Designing a minibinder against a PadR family protein

How does a small helical protein grip a surface that mixes exposed backbone, nonpolar side chains and flexible, positively charged loop residues? Each calls for different chemistry, and any polar group that gives up its water needs a new partner. The target posing this problem is a transcription regulator PadR N-terminal domain-containing protein from Bacillota.

Target sequence, possibly a single domain: MPREQFQNLTEPMYYILISLIEERCGVDIMASVEEISKGRVKVGPGTLYALLGRFEKEGIIRETEVVGRKRSYIITNKGLEILKDEYNRLILLVEDGKSFLGGYNNGIGK

Starting binder: NKKMKIILKLIRKYLSKFLSEEALREFEEFVRVMFGKPNFTFDDFYELQYLYKDPEEREAFEKFLDEIEKIFKQ

Predicted complex (target, then binder):
């Protein structure tokens, strides 16, 4: 039975939401995404603010108090639920793939 | 939007020698997104100066910000 392709977080969305488990301004979000992903994911300001706007509109993040000249954001309870669901989905994908692709992932548990 | 078009031209004028095409496109998209937001201000552009650590990139960005600030004061 074919699965419906993803109403799911993209990779940038995933790392942005992880970075916003703690309150961060936009520049710090970009730095955190790169740090958490070990350089594999780099998010530019256009992509970031488009996603922040979408996340705000959907109630996934909220703007916190503006201090000085910086806007900061944090994940909401709704956003945390979405993030946890995506984390669990990725675990299932990895588990489903092991029996077919074991040579690539046979070291994950070791 | 006339201000947005002026800012997009200024990006290419001041930053094209210092930023990759990918970085330029990201910054152009940032401008388009911000002009769609209520209550955006010059401060939203000012924060981005902290992305640029290379001295030449930083100086180019500061000159760009000086021009942007004039547009926001109009």
């Amino acid at each position: 039975m074919p699965r419906e392709q993803f109403q799911n977080l993209t990779e940038p969305m995933y790392y942005i939401l992880i970075s916003l488990i703690e309150e961060r301004c936009g520049v710090d979000i970009m730095a955190s995404v790169e740090e958490i992903s070990k350089g594999r994911v780099k998010v530019g300001p256009g992509t970031l603010y488009a996603l922040l706007g979408r996340f705000e509109k959907e109630g996934i993040i909220r703007e916190t108090e503006v201090v000085g000249r910086k806007r900061s954001y944090i994940i909401t309870n709704k956003g945390l639920e979405i993030l946890k669901d995506e984390y669990n989905r990725l675990i299932l994908l990895v588990e489903d793939g092991k029996s077919f692709l074991g040579g690539y992932n046979n070291g994950i548990g070791k | 939007n006339k201000k947005m078009k002026i800012i997009l031209k200024l990006i290419r004028k001041y930053l094209s020698k210092f930023l990759s095409e990918e970085a330029l496109r990201e910054f152009e998209e940032f401008v388009r997104v911000m002009f769609g937001k209520p209550n955006f201000t010059f401060d939203d552009f000012y924060e981005l100066q902290y992305l640029y650590k290379d001295p030449e990139e930083r100086e180019a960005f500061e000159k760009f910000l000086d021009e942007i600030e004039k547009i926001f004061k109009q």

All structures and all effects on binding described here come from computation, with none measured. Each mutant is built from and compared with the baseline, the best design so far.

1. What does Y50E do in the binder's third helix? Result: The modelled interface deteriorates sharply. Tyr50 only grazes target Val27 and Lys70, yet the mutant cannot be placed reliably on the target. A charge beside nonpolar Val27 may be costly, though such light contacts hardly explain so large a loss.

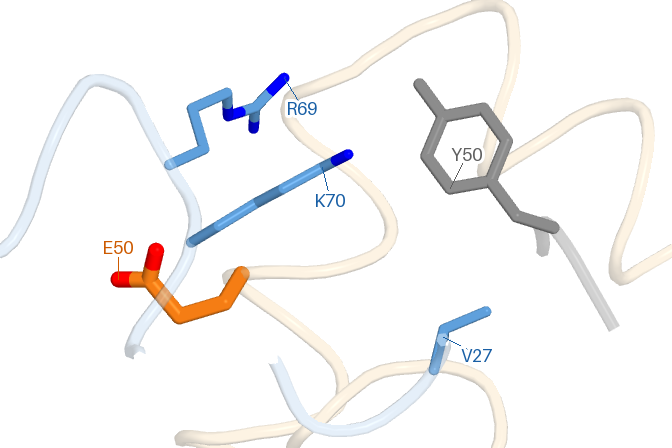
Y50E is laid onto the baseline pose near target Val27, Arg69 and Lys70, with the old side chain gray, the new one orange and target residues blue. Here and below, any dashes link polar atoms that lie close in one sampled model; some don't hold up in repeat predictions, and the text doesn't count them.

2. How does L19F, in a binder loop, fare? Result: It is about level with the baseline. Neither leucine nor phenylalanine keeps contact with the target. Binder Phe27 now packs against target Pro45, without evident benefit, and Leu19 stays.

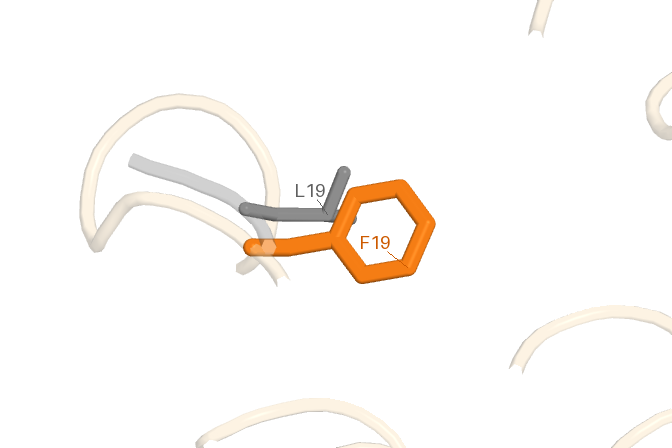
L19F is shown, with no target residue near enough to draw.

3. What happens when E29Q in helix 2 joins D43W and D44Q in helix 3? Result: The mutant is inferior by the score. Gln29 lies against target Gly46 as glutamate does. Trp43 and Gln44 still touch target Arg69 and Arg71, respectively, but the aspartates' salt bridges are gone, and binder Tyr46 loses its packing on Arg69. Lost charge pairing is a likely cause, although no change is isolated.

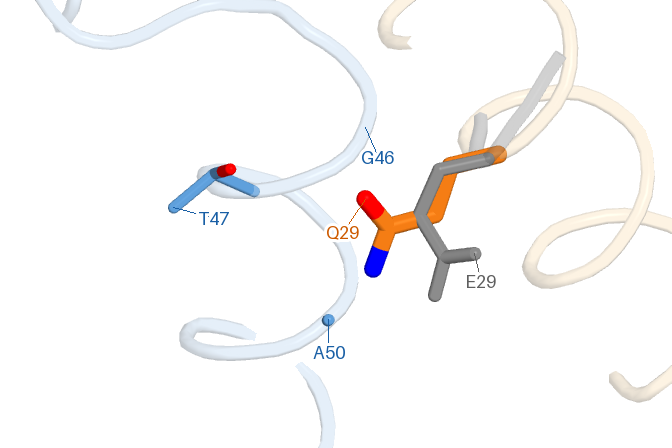
E29Q is shown beside target Gly46, Thr47 and Ala50.

4. What comes of combining E29L in helix 2 with Y46E and E47M in helix 3? Result: The modelled interface deteriorates greatly. Leu29 stays on target Gly46, while binder position 46 trades packing on target Arg69 for a salt bridge to Lys70. Met47 gives up glutamate's hydrogen bonds to target Tyr49 and the backbone of Gly26 and Val27, and instead packs against those residues and target Met30, Pro45 and Leu48. The binder shifts, gaining some contacts, but its Glu26 loses a backbone hydrogen bond to target Gly46 and its Asp43 leaves target Arg69. These losses may outweigh the gains, but no single change can be blamed.

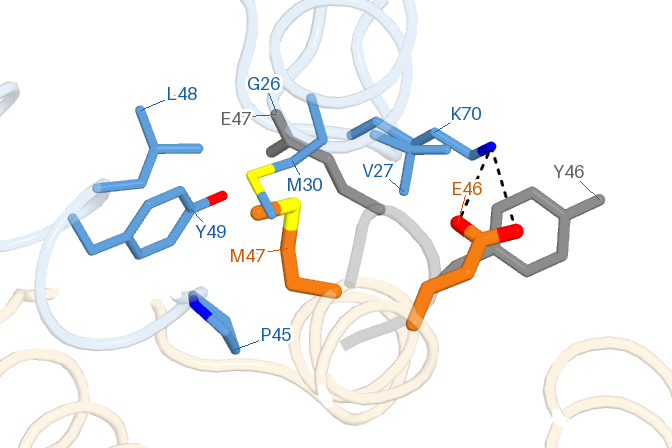
E47M and Y46E are shown near target Val27, Met30, Pro45, Tyr49 and Lys70, with the old binder laid onto the new pose.

5. Does A23Q in helix 2 make a difference? Result: The score is essentially unchanged. Neither residue has a lasting contact with the target, so the added amide presumably meets only water. Ala23 remains.

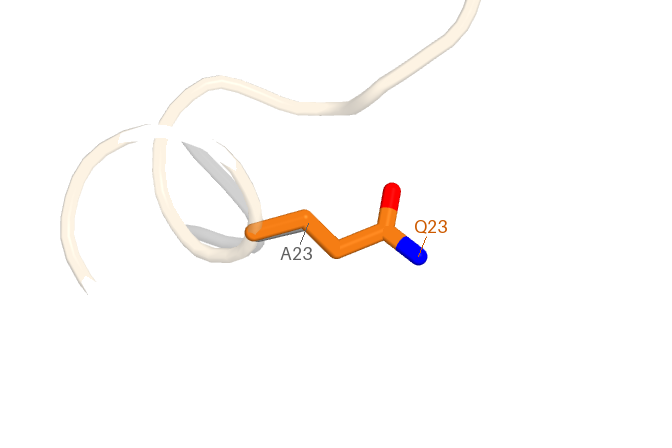
A23Q is shown, with no target residue within drawing range.

6. What is the effect of F27L in helix 2? Result: The modelled interface improves, and this mutant becomes the baseline. Phe27 only brushes target Pro45, and Leu27 makes no consistent target contact, so the contacts leave the gain unexplained. The smaller side chain may help the binder's own helices settle.

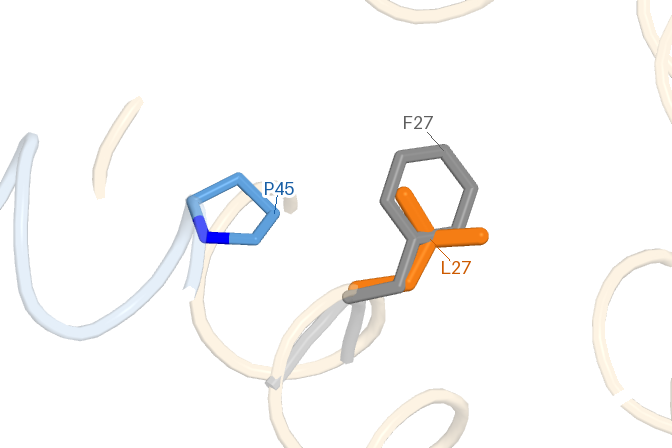
F27L is shown next to target Pro45.

7. How does K37M, in the loop after helix 2, compare? Result: It is neither superior nor inferior by the score. Lysine's salt bridge to target Glu56 gives way to glancing contacts with target Arg71 and Tyr73. That bridge seems to add little, as is common for ion pairs exposed to water. Lys37 is retained.

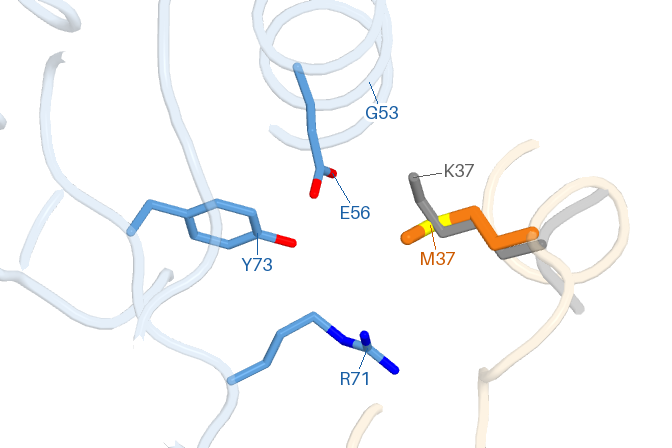
K37M is shown among target Gly53, Glu56, Arg71 and Tyr73.

8. What follows from E26T in helix 2? Result: The mutant is far inferior by the score. Glu26 packs against target Gly44 and Pro45 and hydrogen bonds to the backbone of target Gly46 and Thr47, as well as to the Thr47 side chain. Its own backbone also bonds to Gly46. A target helix begins here, and the free NH groups of a first turn suit a carboxylate. Threonine, short and neutral, probably cannot supply this cap, and no dependable pose emerges.

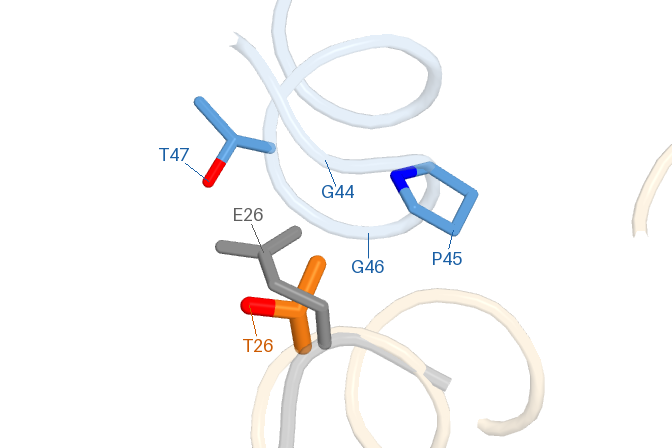
E26T is laid onto the baseline pose beside target Gly44, Pro45, Gly46 and Thr47.

9. What do E26P and E29A in helix 2 do together with L48W in helix 3? Result: The modelled interface deteriorates severely. The mutant's placement is uncertain, so only the old contacts offer clues. Proline removes the Glu26 carboxylate and can distort a helix, alanine offers target Gly46 less surface, and tryptophan may crowd target Pro45, where binder Leu48 rests. Any of these could contribute.

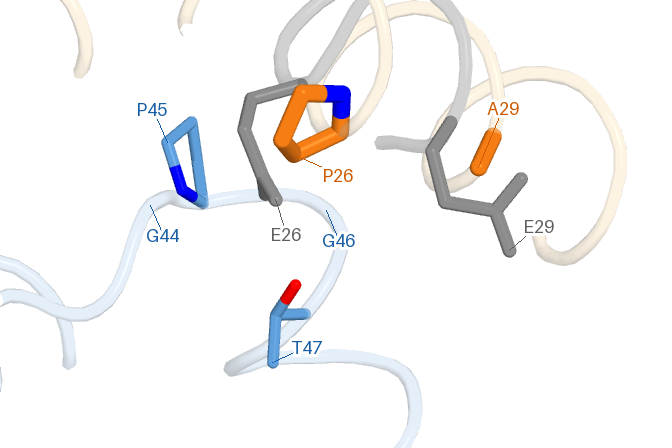
E26P and E29A are laid onto the baseline pose by target Gly44, Pro45, Gly46 and Thr47.

10. Where does E29D leave the design? Result: The modelled interface holds about steady. Aspartate meets target Gly46 just as glutamate does, so the acid's length appears unimportant at this helix 2 position. The change is not adopted.

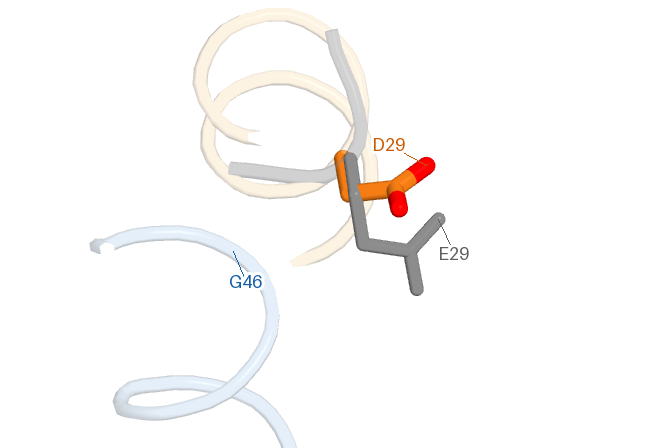
E29D is shown against target Gly46.

11. How does the charge reversal E26K play out? Result: By the score, this mutant is greatly inferior. No trustworthy pose is found to replace the one in which Glu26 bonds to target Gly46 and Thr47. Lysine's side chain cannot accept those hydrogen bonds, and its charge is ill suited to the start of a helix. With E26T, this suggests that the site needs an acceptor with enough reach.

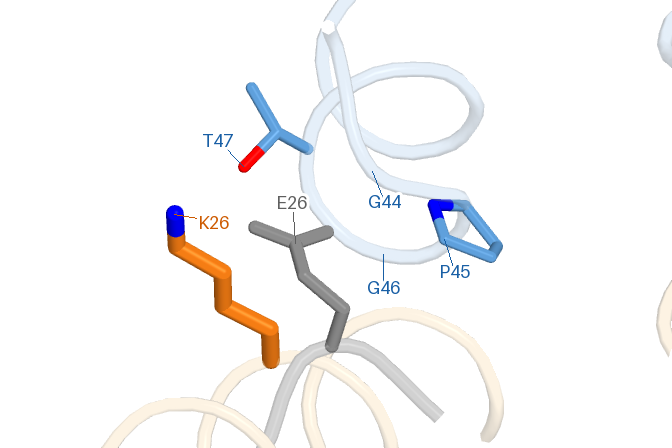
E26K is shown with target Gly44, Pro45, Gly46 and Thr47.

12. What does E29L do alone? Result: The mutant is superior by the score and becomes the baseline, carrying F27L with it. Like glutamate, leucine lies against target Gly46. Glycine leaves the helix surface open, and a nonpolar side chain may cover it without the cost of stripping water from a charge. The loss in mutant 4 therefore probably arises from the other changes or their combination.

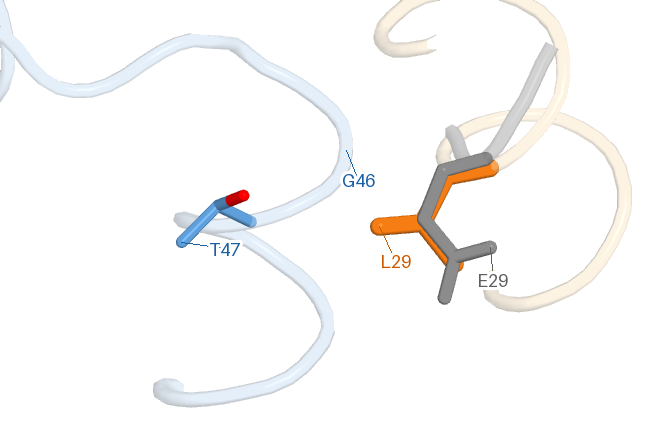
E29L is shown beside target Gly46 and Thr47.

13. How does helix 3 take Y50M? Result: The score hardly moves, and Tyr50 stays. Both side chains just skim target Val27. The ring thus seems dispensable, which points to the added charge as the likelier trouble in Y50E.

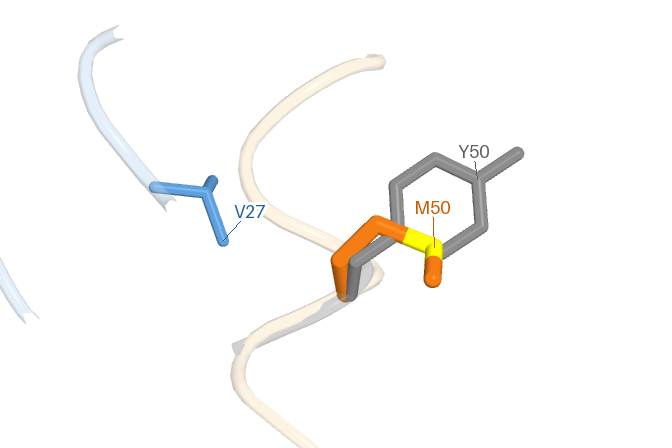
Y50M is shown near target Val27.

14. What about K37R in the binder's loop? Result: Mutant and baseline are roughly tied. Arginine keeps the salt bridge to target Glu56 and adds a hydrogen bond to target Tyr73, while binder Leu51 gains packing against target Val27. Extra contacts need not strengthen predicted binding, and Lys37 stays.

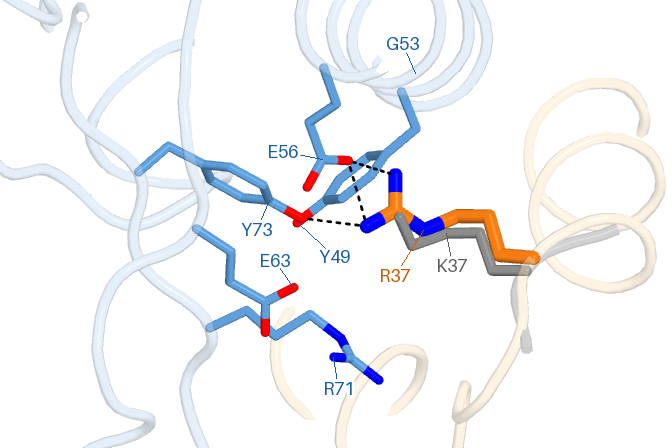
K37R is shown among target Tyr49, Glu56, Glu63, Arg71 and Tyr73.

15. What does F30V do in helix 2? Result: The modelled interface deteriorates steeply. Phe30 spans target Pro45 and Tyr49, both good partners for an aromatic ring, whereas the mutant has no reliable docking position. Valine is probably too short to cover them, and it also favors helices less.

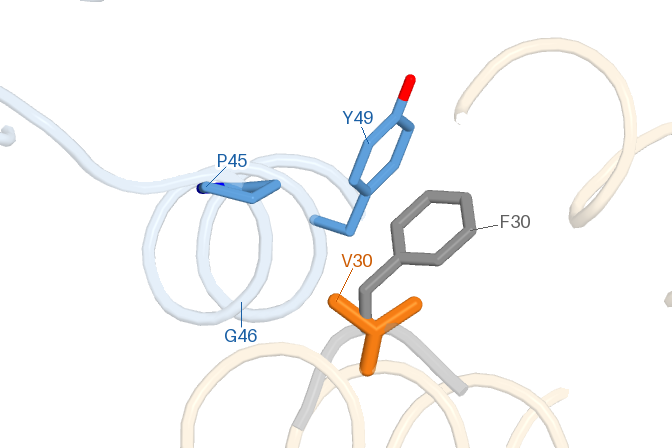
F30V is shown with target Pro45, Gly46 and Tyr49.

16. How does V31T in helix 2 fare with F42Y and E47M in helix 3? Result: The modelled interface improves, and all three changes are kept. Binder position 31 has no steady contact with the target either way, and position 42 still only grazes target Arg69. Glu47 bonds to the backbone of target Gly26 and Val27 and touches Val27 and Lys70, whereas Met47 lies along target Arg69 and Lys70, whose hydrocarbon stems may suit it. Binder Lys37 gains a salt bridge to target Glu63 and packs against target Arg71 despite their like charges. The credit cannot be divided, and E47M also occurs in mutant 4, where it packs differently.

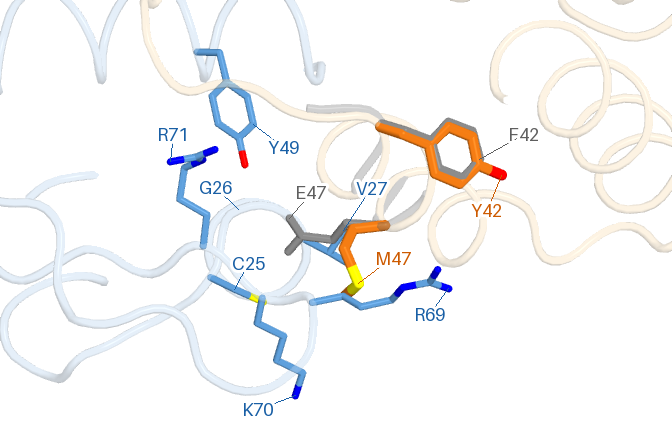
E47M and F42Y are shown near target Gly26, Val27, Tyr49, Arg69, Lys70 and Arg71.

The best design overall carries F27L, E29L, V31T, F42Y and E47M. It is far superior to the start by the score, and its interface is predicted with confidence.

Final binder: NKKMKIILKLIRKYLSKFLSEEALRELELFTRVMFGKPNFTYDDFYMLQYLYKDPEEREAFEKFLDEIEKIFKQ

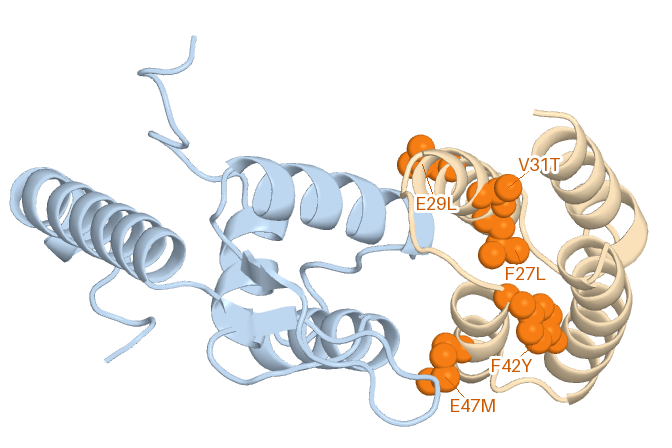
The whole final complex is shown with the target pale blue, the binder pale orange and the side chains that differ from the start as orange spheres.

What does this target want from a binder? The predictions favor glutamate at binder position 26 to cap the target helix at Gly46 and Thr47, and phenylalanine at 30 to cover target Pro45 and Tyr49. Around these they favor nonpolar side chains: leucine at 29 over target Gly46, with binder Val33, Met34, Leu48 and Leu51 extending the patch. Aspartates at binder 43 and 44 appear worth keeping opposite target Arg69 and Arg71. Leucine is preferred to phenylalanine at binder 27, while methionine at 47 is supported only alongside Thr31 and Tyr42. Binder positions 19, 23 and 37 tolerate the changes tried. The predictions argue against replacing the binder's Glu26, shrinking its Phe30, putting an acid at its position 50 and, less certainly, removing both aspartates that face the target's arginines.